The target is a DUF892 family protein from Bradyrhizobium.

Target sequence: MSRSVELIVEGYVRLNDRDALEGILTHRQDLLRQLVAVTGVDPKQAIAQVSEEITIIEAGLATLVPE

Starting minibinder sequence: SEEELERRLYSKIAEDQHILLDAYLKAAKSGETELAEKVDEAYQKAGATASELLAAGKSPVAIIKAVSSDLEEIVKEVEARQ

A model of the two together, with the target as the first chain:
Amino acid sequence: MSRSVELIVEGYVRLNDRDALEGILTHRQDLLRQLVAVTGVDPKQAIAQVSEEITIIEAGLATLVPE
Amino acid sequence: SEEELERRLYSKIAEDQHILLDAYLKAAKSGETELAEKVDEAYQKAGATASELLAAGKSPVAIIKAVSSDLEEIVKEVEARQ
């Protein structure tokens, strides 16, 4: 999934769509917080994957010019 | 316009990812390990598809379409199980 996130982030950056990038970031940040609290299933691989995707999205956001 | 079509395609893929991530969390919270693993496998398959098509020299649009098709398949399966 990381490469598909890279493509989507690259697309949203080309479109200068800060709102879309912030939306997908916020959702993943909230999901990560909930994954860390899960006790019945070992979510370590999912946590690592979502953390990587957050990093990719944050890098895309950092390339946008502040308004 | 072509820009608006690309935005709709990206939004479609992002929505499918949103659905799969929420499905993973719900399965994990409920202790449904097999469903959670199936969702995770589909999530990774889409990444592998994108990598394969990029290596084959496919355009970004073709890659996005292929990933969207993979995600739609698993979304239907998750909805049928939920």
């Amino acid at each position: 999934m990381s490469r598909s996130v890279e493509l989507i982030v690259e697309g949203y950056v080309r479109l200068n769509d800060r709102d879309a990038l912030e939306g997908i970031l916020t959702h993943r940040q909230d999901l990560l917080r909930q994954l860390v609290a899960v006790t019945g299933v070992d979510p370590k691989q999912a946590i690592a994957q979502v953390s990587e995707e957050i990093t990719i999205i944050e890098a895309g956001l950092a390339t946008l010019v502040p308004e | 316009s072509e820009e608006e079509l690309e935005r709709r395609l990206y939004s479609k893929i992002a929505e499918d990812q949103h659905i799969l991530l929420d499905a993973y969390l719900k399965a994990a919270k409920s202790g449904e390990t097999e469903l959670a693993e199936k969702v995770d496998e589909a999530y990774q398959k889409a990444g592998a598809t994108a990598s394969e098509l990029l290596a084959a020299g496919k355009s970004p649009v073709a890659i996005i379409k292929a990933v969207s098709s993979d995600l739609e398949e698993i979304v239907k399966e998750v909805e049928a199980r939920q």

Every structure and outcome here is a computed prediction, not a laboratory measurement.

With the starting design as the template, how is the predicted favourability of binding affected by changing Y to M at binder position 43?

Result: It is essentially unaffected, and the template stays. In helix 2, Y43 hydrogen-bonds to target R28 and E53. Methionine finds no steady partner, and binder Q44 loses its bond to target Q49, so these links appear dispensable.

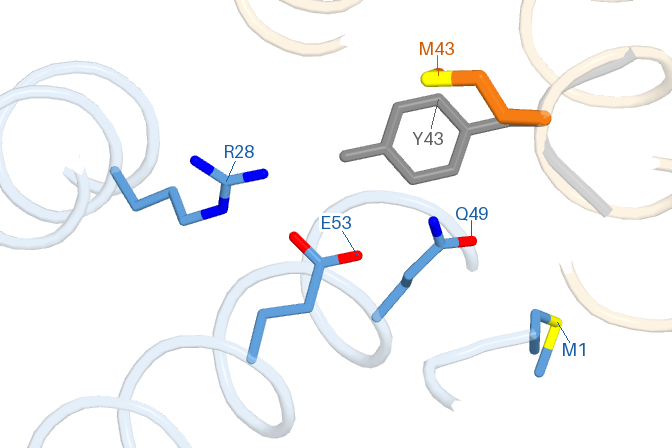
Y (gray) to M (orange) at position 43, with target M1, R28, Q49 and E53 (blue). The close-ups each come from a single predicted structure, whose polar contacts are dashed; the text goes by what most predictions agree on, which may be fewer bonds.

Is it true that L to I at position 21 would leave predicted binding unaffected?

Result: No, it drops sharply, and the mutant is discarded. Both side chains sit in helix 1 against target H27, R28 and L31. Binder H18 gains a hydrogen bond to target H27, while binder Y43 loses its seemingly dispensable one to target R28. These contacts do not explain the drop; perhaps isoleucine's branching near the backbone fits poorly here.

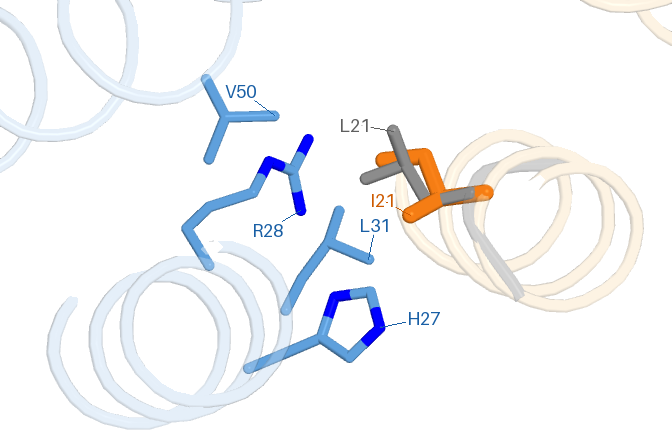
L to I at position 21, with target H27, R28, L31 and V50.

Does Y to I at position 43 do anything to modelled binding at all?

Result: Not really, so the template stands. Isoleucine gives up tyrosine's hydrogen bonds to target R28 and E53 and rests against target M1, again suggesting that tyrosine is optional.

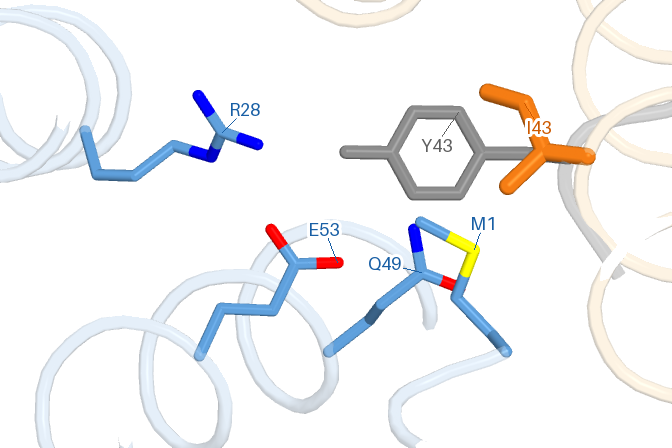
Y to I at position 43, with target M1, R28, Q49 and E53.

How would you describe the expected impact of R to E at position 7 on binding?

Result: Negligible, most likely, and R7 stays. This helix 1 residue still touches target L15, but its salt bridge to target D17 becomes a pairing of negative charges. Solvent may screen the repulsion.

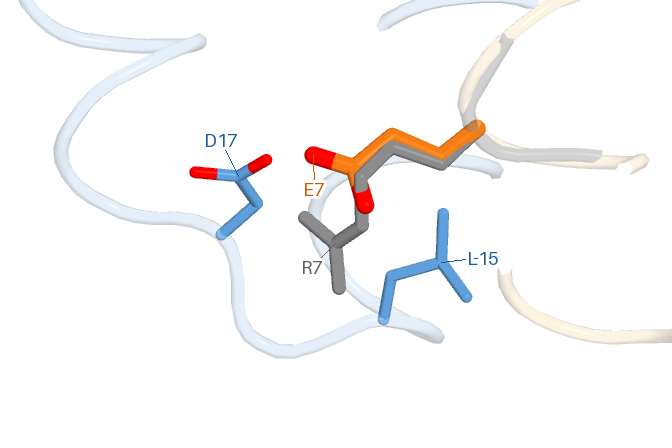
R to E at position 7, with target L15 and D17.

What is the predicted binding consequence of L to K at position 54?

Result: Improvement. This mutant becomes the template. In helix 2, leucine only grazes target R3, whereas lysine's long, positive side chain forms a salt bridge with target E10. Binder I64 and V67, in helix 3, also settle against target L7. The charge pair, the added packing or both may account for the gain.

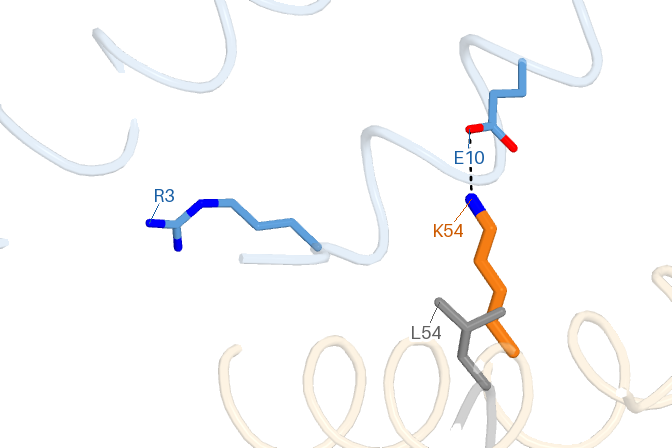
L to K at position 54, with target R3 and E10.

In your opinion, does A to K at position 28 push the computed affinity up or down?

Result: Neither direction, it seems, and A28 stays. In helix 1, alanine nestles against target V38 and V41, with a hydrogen bond between its backbone and that of the latter. Lysine only skims target V41, D42 and P43. The contacts leave unclear why this loosening is tolerated.

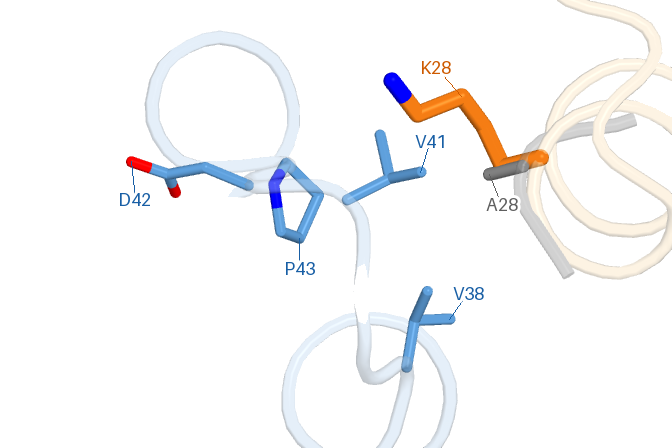
A to K at position 28, with target V38, V41, D42 and P43.

How is the modelled favourability of binding affected by H to N at position 18?

Result: It is about the same, and the change is dropped. Like histidine, asparagine lies against target H27 from helix 1. It adds a hydrogen bond there, which may merely replace one to water.

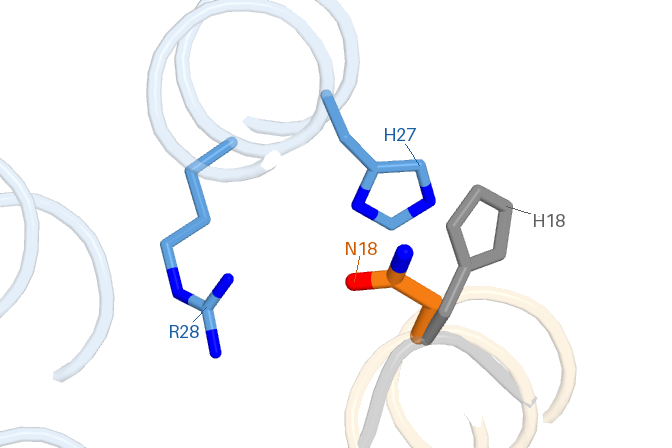
H to N at position 18, with target H27 and R28.

Is it true that G to D at position 47 would leave predicted binding unaffected?

Result: No, it rises, and this mutant, which also carries K54, becomes the template. Glycine in helix 2 hardly reaches target R3 and S4. Aspartate lies against target R3, forms a salt bridge with it, and hydrogen-bonds to target Q49 and to the side chain and backbone of target S4.

A carboxylate suits the start of a helix, where target S4 sits and backbone NH groups are exposed. These gains apparently outweigh the nearby negative charge of target E53 and some lost packing: binder Y10 leaves target L7 and I8, and binder V67 leaves target L7.

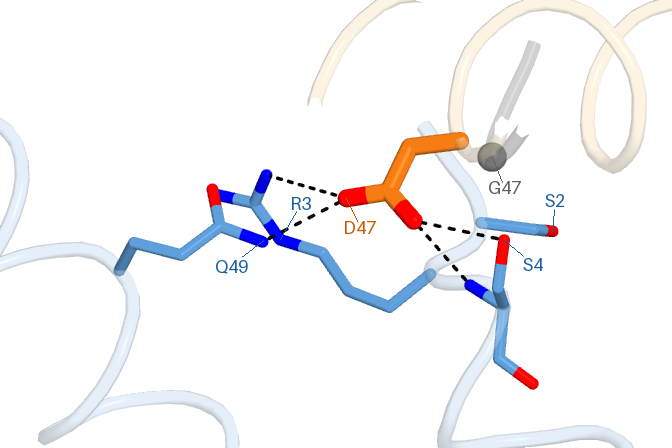
G to D at position 47, with target S2, R3, S4 and Q49.

Does T to E at position 33 do anything to computed binding?

Result: Not really, and T33 stays. Threonine in helix 2 brushes target G40 and V41, and glutamate only the latter, finding no partner for its charge.

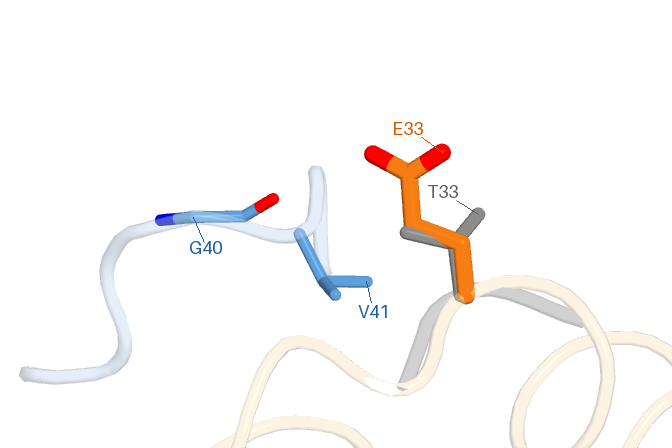
T to E at position 33, with target G40 and V41.

With D47 now in the template, how would you describe the impact of H to N at position 18 on predicted binding?

Result: Negligible, most likely, so H18 remains. Asparagine again keeps the contact with target H27 and adds a hydrogen bond to it, without evident benefit.

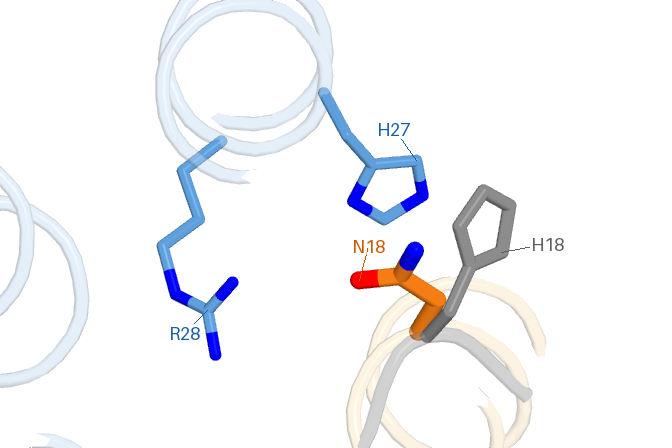
H to N at position 18, with target H27 and R28.

What verdict describes the expected binding consequence of I to V at position 64?

Result: None. In the current template, I64 in helix 3 has no lasting contact with the target, and neither does valine, so trimming it probably matters little. I64 stays.

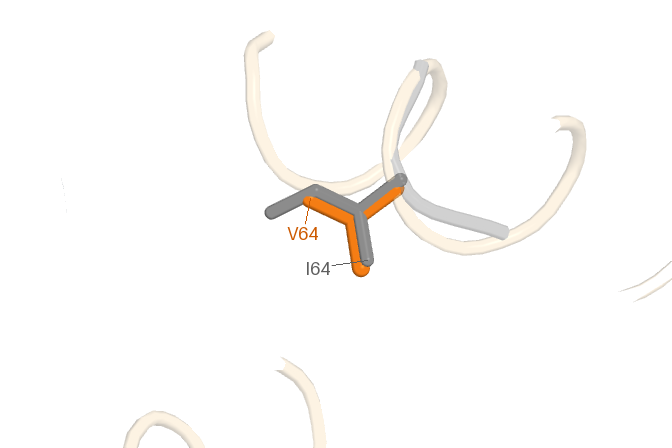
I to V at position 64, with no target residue near enough to draw.

Would you say T to S at position 33 pushes the predicted affinity up or down?

Result: Neither, it seems, and the template holds. Threonine's faint contact with target G40 and V41 narrows to the latter alone, suggesting that its methyl group contributes little.

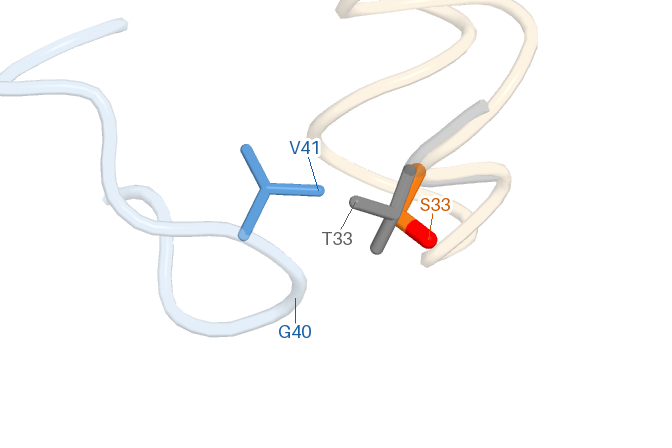
T to S at position 33, with target G40 and V41.

How is the computed favourability of binding affected by T to W at position 33?

Result: It is essentially unaffected, and T33 is kept. Where threonine grazes target G40 and V41, tryptophan spreads over target V38, V41 and P43. Covering more of this loop seems to earn little, perhaps because it is flexible.

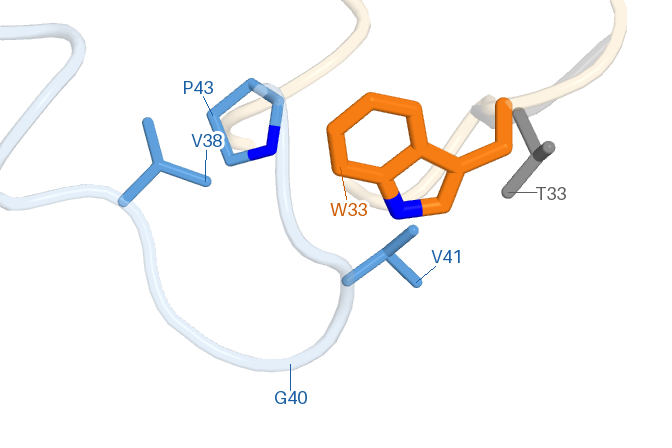
T to W at position 33, with target V38, G40, V41 and P43.

Is it true that A to R at binder position 46 would leave modelled binding unaffected?

Result: No, it falls steeply, and the mutant is discarded. Alanine in helix 2 makes a backbone hydrogen bond to target S4, which arginine scarcely contacts. Binder D47 loses its bond to target Q49, and binder Y43 its bond to target R28.

Binder D47 does escape the charge of target E53, and binder Q17, L21 and Q44 gain contacts with target I8, L31 and Q49 respectively, but this does not compensate. Arginine is probably too bulky for so close an approach.

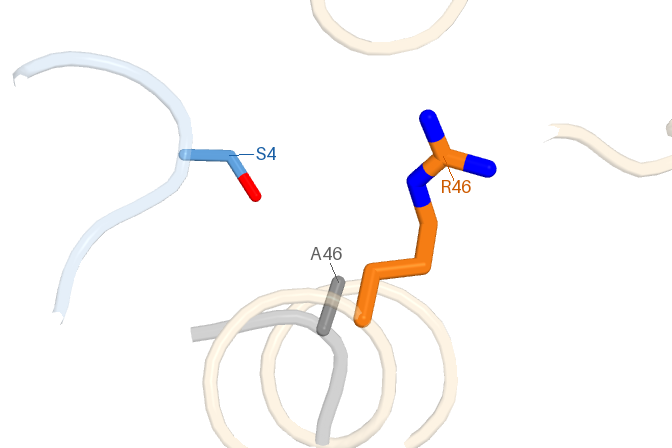
A to R at position 46, with target S4.

Does G to R at position 31 do anything to predicted binding at all?

Result: Not really, and G31 stays. This loop glycine lightly touches target G40 and V41, while arginine leans on target G40 without forming a charge pair.

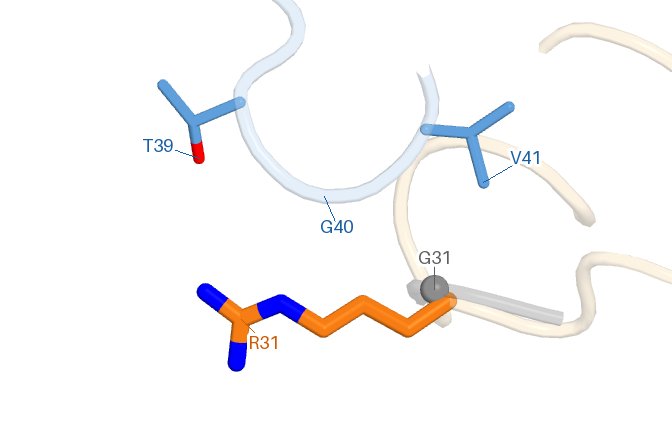
G to R at position 31, with target T39, G40 and V41.

How would you describe the expected impact of D to Q at position 47 on binding?

Result: Negative, most likely, so D47 stays. Glutamine keeps the hydrogen bonds to target S4 and replaces the repulsion from target E53 with a hydrogen bond. Its link to target Q49 goes, though binder Q44 gains one. It also loses the packing and salt bridge with target R3, which suggests that aspartate's charge matters beyond hydrogen bonding.

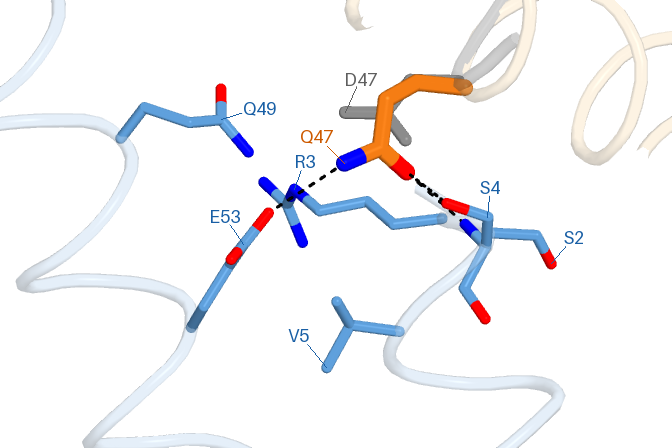
D to Q at position 47, with target R3, S4, Q49 and E53.

The best design carries L to K at position 54 and G to D at position 47. It is predicted to bind far better than the start, with a confidently modelled interface.

Final sequence: SEEELERRLYSKIAEDQHILLDAYLKAAKSGETELAEKVDEAYQKADATASELKAAGKSPVAIIKAVSSDLEEIVKEVEARQ

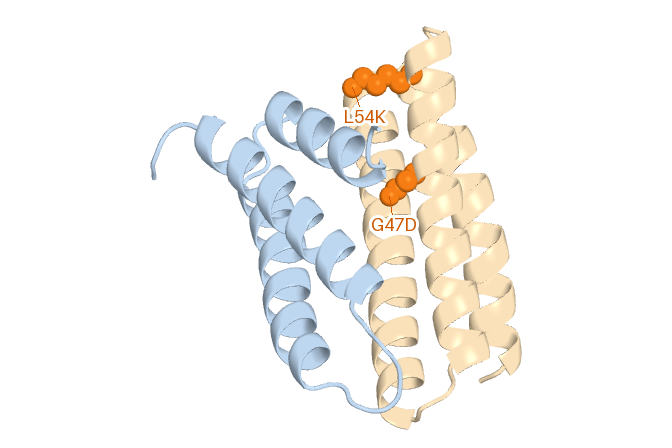
The final complex, with the target pale blue, the binder pale orange and the changed side chains as orange spheres.

The predictions favour complementary charges on binder helix 2: a short acidic side chain at position 47 for target R3 and S4, and a long basic one at 54 for target E10. They also favour a small alanine at 46, beside target S4, and leucine at 21, against target H27 and R28.

Helix 1 supplies much of the remaining modelled interface. Binder Y10 lies against target G11, Y12 and L15, binder I13 meets target I8, binder Q17 hydrogen-bonds to target R28, and binder Y24 and L25 cover target L35. No mutant tests these residues, so their importance is inferred from structure alone.

Binder positions 7, 18, 28, 31, 33, 43 and 64 tolerate the changes tried without benefit, even when contacts are added. What the predictions disfavour is isoleucine at 21, a bulky residue such as arginine at 46, and trading the negative charge at 47 for a neutral amide.